Scientist: The surface this antibody Fv covers is a largely helical, hydrophobic patch with polar edges, on a Lachnospiraceae co-chaperone DjlA N-terminal domain-containing protein.

The target is: MFEQDYIMRVIKEMVRMLLKLLFHIDTESPTAEVLKGAEQKETLESLLDMVDDGNINEAENRVWELVSEKSPDALEVALLFYSCLNDKTDDFLAEHDFQREEIKEGLDRLVSEYGLGSLASVFLEDI

The starting Fv is: VH: QITLKESGPTLVKPTQTLTLTCTFSGFSMATDPGIYSWIRQPPGKALEWLALILWDDTKLNNPSLKSRLTVTKDTSKNQVVLTMTNMDPVDTATYYCARSEYRPYLRYWGQGTLVTVSS VL: DIQMTQSPSSLSTSVGDRVTITCRASQGIAWLLAWYQQKPGKAPKLLIYEISKLQSGVASRFSGSGSGTDFTFTISSLQPEDVATYFCQQSASANPTFGQGTKLEIK

This is the structural model for those sequences.
Amino acid sequence: MFEQDYIMRVIKEMVRMLLKLLFHIDTESPTAEVLKGAEQKETLESLLDMVDDGNINEAENRVWELVSEKSPDALEVALLFYSCLNDKTDDFLAEHDFQREEIKEGLDRLVSEYGLGSLASVFLEDI
Amino acid sequence: QITLKESGPTLVKPTQTLTLTCTFSGFSMATDPGIYSWIRQPPGKALEWLALILWDDTKLNNPSLKSRLTVTKDTSKNQVVLTMTNMDPVDTATYYCARSEYRPYLRYWGQGTLVTVSS
Amino acid sequence: DIQMTQSPSSLSTSVGDRVTITCRASQGIAWLLAWYQQKPGKAPKLLIYEISKLQSGVASRFSGSGSGTDFTFTISSLQPEDVATYFCQQSASANPTFGQGTKLEIK
């Protein structure tokens, strides 16, 4: 229980910090517009529909296809995907063959593949 | 049109504390999120990033100067303030404020203010 | 911290020549590279962001390329108004460091 709360907080802060510094987006703002491009909005909506239908692992696999080119736009979508996935309950994740630890692992890999580990780690020292 | 202007002393003695203010015009910090940075440049030398502050008061300082730097903002005055303690002649530089909007790139710069540290 | 090393430190060439400046990062920085121009007595001006994207209002003779740790800034045909010092900057770490600069002069 405490470990899951810690992991959830770490994921939340890591995503929030990266979005703020790299994209000037604040997911904690009640009026924030998180995506500007119509194609990116459609892509994220499709991924989140897959998640809501219980196809979490399939959705994550599609995210990894998107980020293969290491573009900024794909990273923004991937960060928002993991943020939304982190908002799901432990029960929802478990029902669909997923664990909260897998969100953290996916995010760590994402950050590493983009070469952003030193940026992401700075804010984790304050958690 | 967005403009930035640094203000503060141009001459400081060794060991004194420097306080610089950056005043922004052409937008409101309260409604337009941004990242605000302080950068310095010693005469004839490279630019050195000092600190930044985000719209939500998240702060980062250059780790080599971290204990000497404080950055704050006053959203109602459209101002960002840099405080740097224990000034030394090697801190003689032109000090700039700058703003990032959409991406982490410094699109808007102030004119800079030369601060000389000498006895 | 990520070190940014520019080459050459200074360059003197003729109007109309192609200019190439390189910047090397001590580790990968993704797309988070910018190039700035600074004329004497002036603040730096953003020219290129995301490695290769031209900032609004910047002449098309300026370009950028590269990936990973190795980046290149190019002026396709040098103009008299391009006399300046040029800096790269990474924004991939919590300490966004600059290169030491390249001073460009006309012969």

How do they meet?

Colleague: Every structure and binding effect here is computed, not measured. Numbering is sequential along each chain. Binder residues carry HC for the heavy chain or LC for the light chain, and unprefixed residues are the target's. The HC loops cover the stretch around K20 to D26. LC W31 lies against F23, P72, L75 and Y114, and LC A94 touches V122.

Scientist: Is the first trial, HC Y102I with HC Y105F, predicted to improve on the start?

Colleague: Yes, an improvement, so it becomes the incumbent, the design to beat. In CDR-H3, HC Y102 makes a backbone hydrogen bond to H24, whereas isoleucine rests against L22 and F23, plausible partners for a branched hydrocarbon. HC 105 has no lasting target contact either way. This trial alone cannot divide the credit.

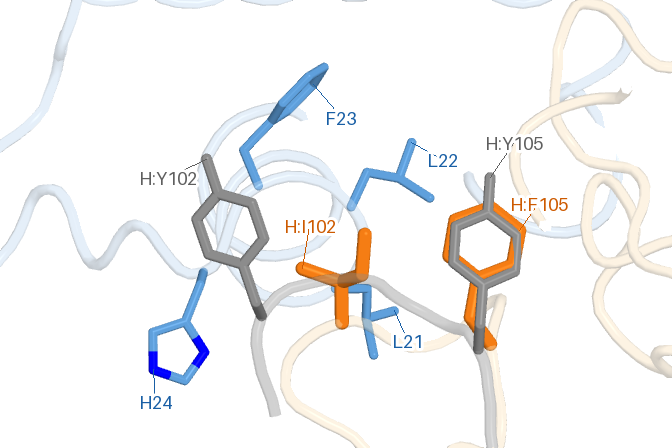
HC Y102I and HC Y105F near L22, F23 and H24, with the old binder overlaid on the new pose, old side chains gray, new ones orange and target residues blue. Dashes in these pictures mark polar contacts in a single prediction; the description keeps to bonds found in a majority of the models.

Scientist: Does adding LC A94Y make a stronger binder?

Colleague: Yes, it is predicted to be stronger, and it carries forward. This CDR-L3 residue keeps its backbone hydrogen bond to S118 and its contact with V122, and now reaches L119. The ring probably covers more of that helix's hydrophobic face than a methyl can.

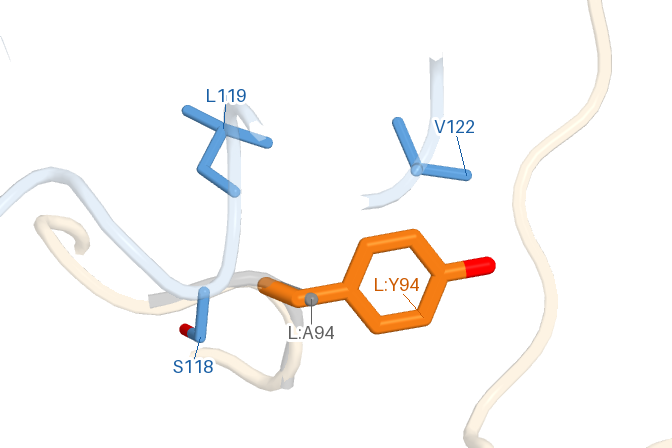
LC A94Y beside S118, L119 and V122.

Scientist: How does LC S93I with LC Y94L alter recognition?

Colleague: Predicted recognition worsens sharply. LC S93 only grazes S118 and L119, while LC Y94 lies against their helix. The variant has no reliable pose, so contacts cannot assign blame.

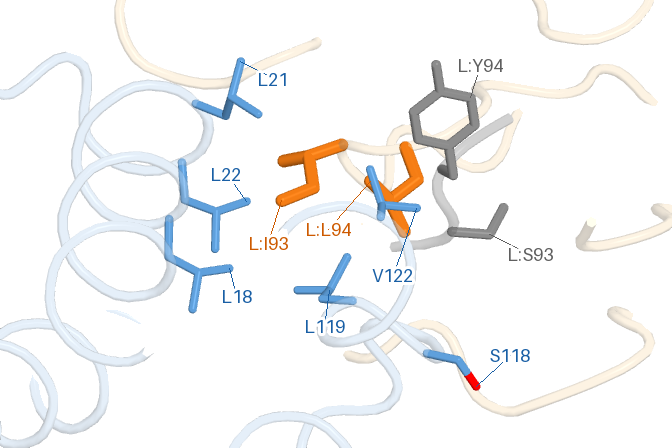
LC S93I and LC Y94L with L21, S118, L119 and V122.

Scientist: True or false: LC W31L strengthens binding.

Colleague: False; predicted binding gets much weaker. This CDR-L1 tryptophan spans F23, S71, P72, L75 and Y114. Leucine may be too small to cover them, though the variant cannot be placed with confidence.

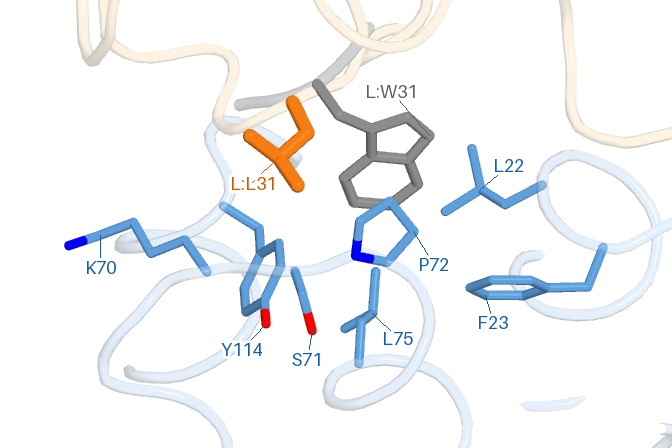
LC W31L with F23, P72, L75 and Y114.

Scientist: Quick check on LC W31Q: gain, loss, or wash?

Colleague: A large predicted loss, again without a dependable pose. Glutamine is polar and, like leucine, lacks the flat ring that probably suits P72 and Y114.

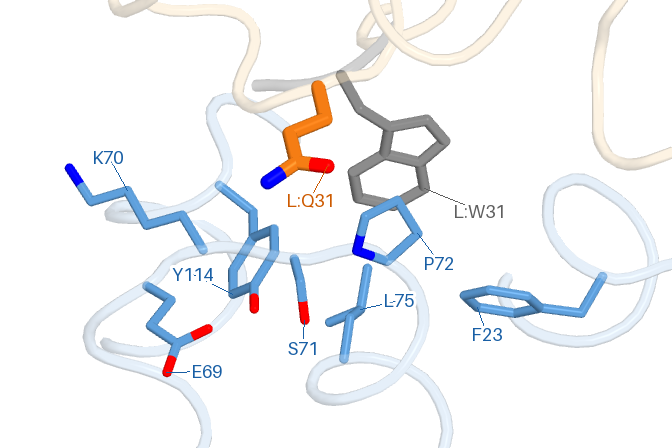
LC W31Q with S71, P72, L75 and Y114.

Scientist: Relative to the incumbent, is LC Y94T tighter or looser?

Colleague: Much looser, by prediction. Threonine still touches L119 and V122, but the backbone bond to S118 goes, and HC I102 loses L22, F23 and H24. The effect seems to spread across both chains.

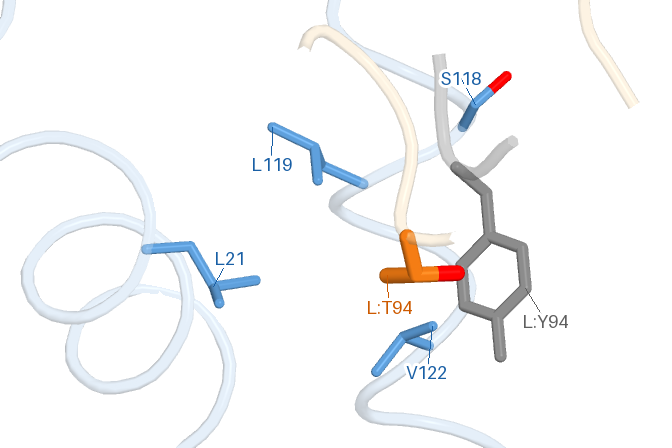
LC Y94T beside S118, L119 and V122.

Scientist: Is the reversal HC I102Y predicted to improve on the incumbent?

Colleague: No, a large step backward. Tyrosine meets K36 instead of L22, F23 and H24, and HC R103 loses its backbone hydrogen bond with L21. Since HC F105 stays, this isolates the isoleucine's value in the incumbent.

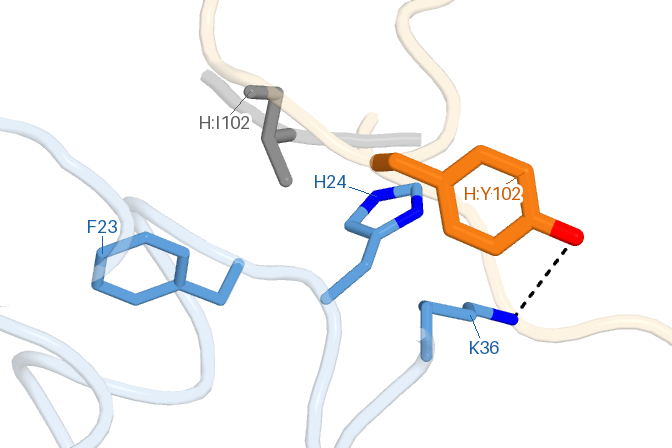
HC I102Y with F23, H24 and K36, the old binder overlaid on the new pose.

Scientist: Is the LC Y94H variant a stronger binder?

Colleague: No, it is predicted to be far weaker. The smaller, more polar ring keeps L119 and V122, but the S118 bond disappears, as does the bond between HC R103 and L21.

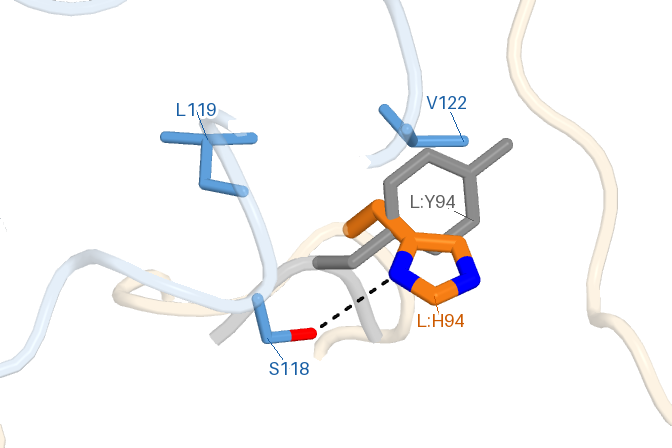
LC Y94H beside S118, L119 and V122.

Scientist: How does LC Y94F alter recognition?

Colleague: Modelled recognition worsens greatly. Phenylalanine adds M17, L21 and F123 to its contacts, yet the S118 bond goes and HC I102 loses its packing. Without the hydroxyl, the ring may settle further into the hydrophobic patch and shift the binder. Any effect on that bond is probably indirect, since it uses the backbone and alanine makes it too.

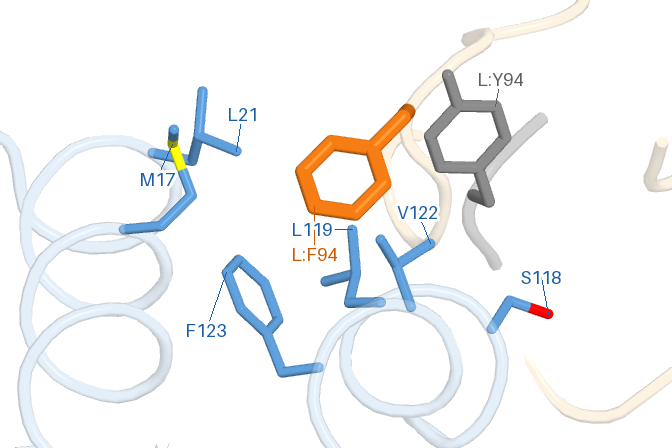
LC Y94F with M17, L21, L119, V122 and F123.

Scientist: True or false: LC S93F strengthens binding.

Colleague: False; computed binding is far weaker. Serine just brushes S118 and L119, and phenylalanine gives no trustworthy pose. There may be too little room for bulk.

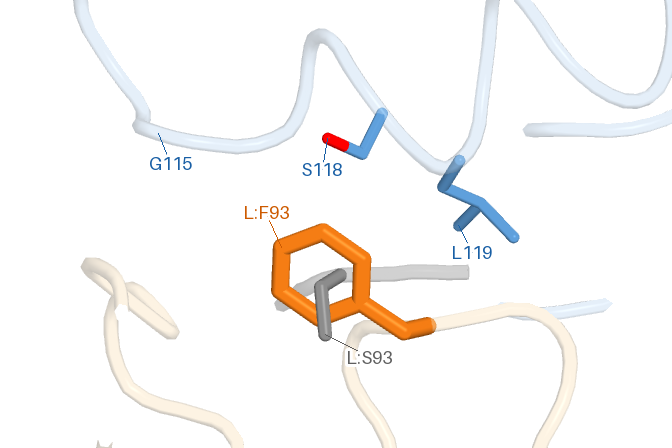
LC S93F with G115, S118 and L119.

Scientist: LC E50M together with LC Y94T: gain, loss, or wash?

Colleague: A large predicted loss. In CDR-L2, glutamate and methionine both merely skim P72, while LC T94 again lacks the S118 bond. Threonine already fares badly alone, so the methionine's own effect is unclear.

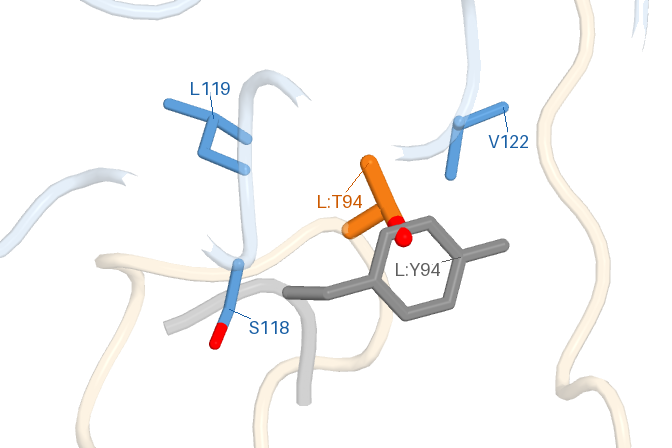
LC Y94T near S118, L119 and V122.

Scientist: Is LC A92G tighter or looser than the incumbent?

Colleague: Far looser in the prediction. Both residues make only glancing contact around L116 and L119, which explains little. However, HC I102 loses L22 and F23, and HC I35 loses L21. Glycine's flexibility may unsettle CDR-L3 and, through it, the whole fit.

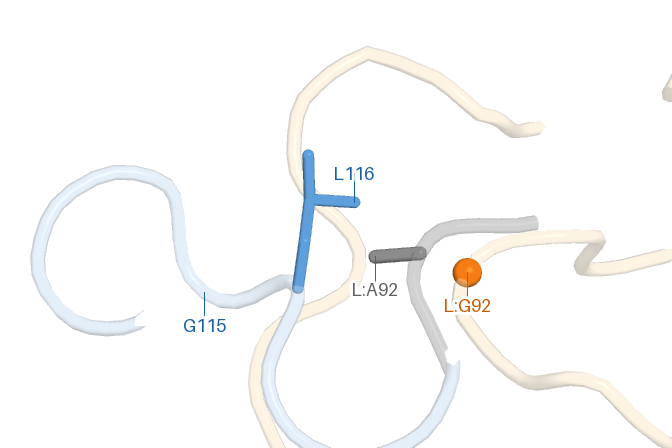
LC A92G beside G115 and L116.

Scientist: Is HC E101N predicted to be an improvement?

Colleague: No, a big step backward. Glutamate lies against H24 and bonds to it through the backbone, whereas asparagine hardly reaches it. Neighbouring HC I102 also loses its packing, suggesting that glutamate helps position CDR-H3.

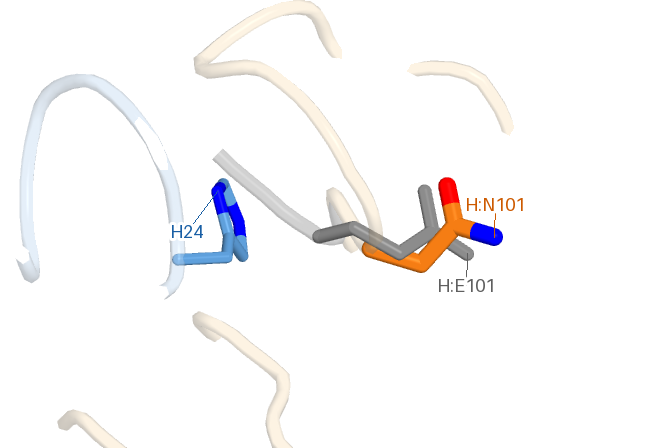
HC E101N beside H24.

Scientist: Does HC T58Y give a stronger binder?

Colleague: No, a weaker one is predicted, though the drop is smaller than the previous one. This CDR-H2 residue keeps M17, gains F123 and D126, and trades a hydrogen bond to K20 for one to D126. HC L60 also loses L21, and the new contacts apparently do not compensate.

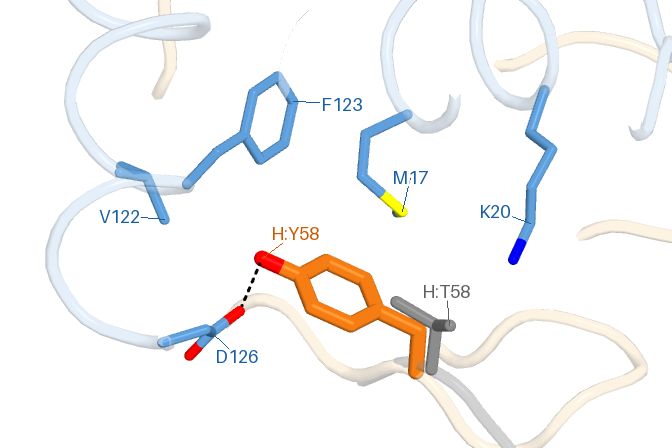
HC T58Y with M17, K20, F123 and D126.

Scientist: How does HC I35W alter recognition?

Colleague: Predicted recognition becomes much worse. In CDR-H1, isoleucine touches L21, and tryptophan extends to K20 and H24 as well. Its bulk may displace CDR-H3, since HC I102 loses L22 and F23, and HC R103 its bond with L21.

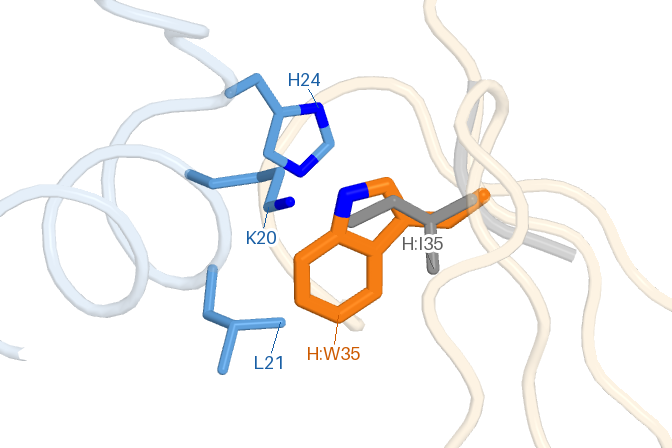
HC I35W beside K20, L21 and H24.

Scientist: True or false: LC W31Y strengthens binding.

Colleague: True, predicted binding improves, and this becomes the incumbent. Tyrosine gives up F23 but keeps S71, P72, L75 and Y114, while LC L32 gains L116 and LC A92 gains G115. A smaller ring may let the light chain settle closer while preserving the flat face that leucine and glutamine lack.

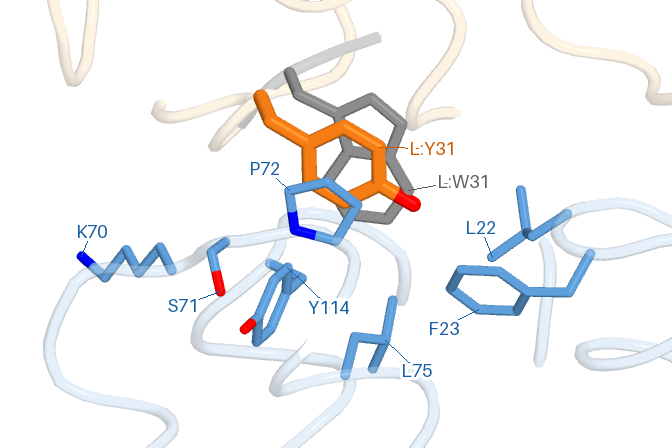
LC W31Y with F23, S71, P72, L75 and Y114.

Scientist: Quick check on HC E101K with LC A92F: gain, loss, or wash?

Colleague: A large predicted loss. In the incumbent, the HC E101 backbone bonds to H24 and LC A92 sits against G115, but the variant has no credible pose. Charge reversal, crowding or both could be responsible.

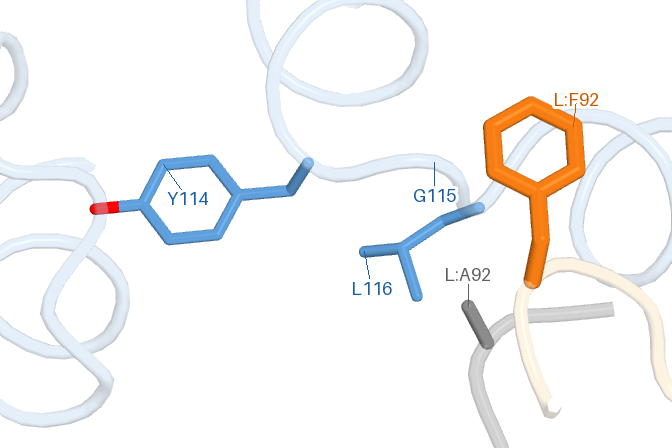
LC A92F with Y114, G115 and L116.

Scientist: Which design comes out best overall?

Colleague: The one carrying the substitutions HC Y102I, HC Y105F, LC A94Y and LC W31Y. It is predicted to bind far better than the start, with a confidently modelled interface.

Its sequence is: VH: QITLKESGPTLVKPTQTLTLTCTFSGFSMATDPGIYSWIRQPPGKALEWLALILWDDTKLNNPSLKSRLTVTKDTSKNQVVLTMTNMDPVDTATYYCARSEIRPFLRYWGQGTLVTVSS VL: DIQMTQSPSSLSTSVGDRVTITCRASQGIAYLLAWYQQKPGKAPKLLIYEISKLQSGVASRFSGSGSGTDFTFTISSLQPEDVATYFCQQSASYNPTFGQGTKLEIK

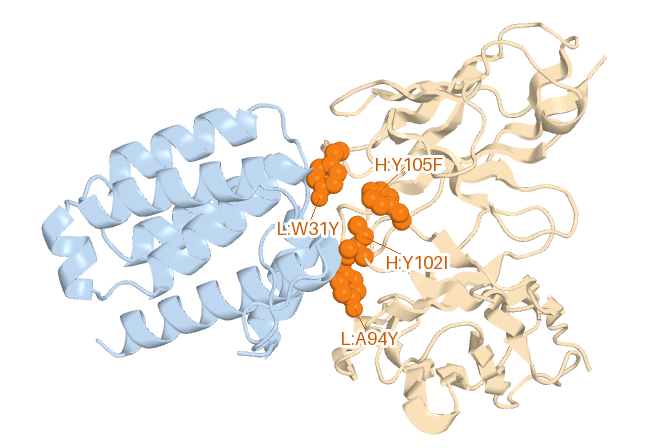
The whole final complex, with the target pale blue, the binder pale orange and side chains that differ from the start as orange spheres.

Scientist: So what does this target want from a binder?

Colleague: The predictions favor a branched hydrophobic isoleucine at HC 102 against L22, F23 and H24, with glutamate kept at HC 101. At LC 31 they favor an aromatic ring against P72, L75 and Y114, with tyrosine ahead of tryptophan. At LC 94, over S118, L119 and V122, they favor tyrosine specifically, even above phenylalanine or histidine. In the modelled complex, HC R103 also bonds to the L21 backbone and HC D56 forms a salt bridge with K20, though neither is varied here.

They disfavor large aromatics at HC 35, HC 58 and LC 93, and glycine at LC 92. They also argue against gaining local contacts at the cost of the CDR-H3 packing or the backbone bond to S118.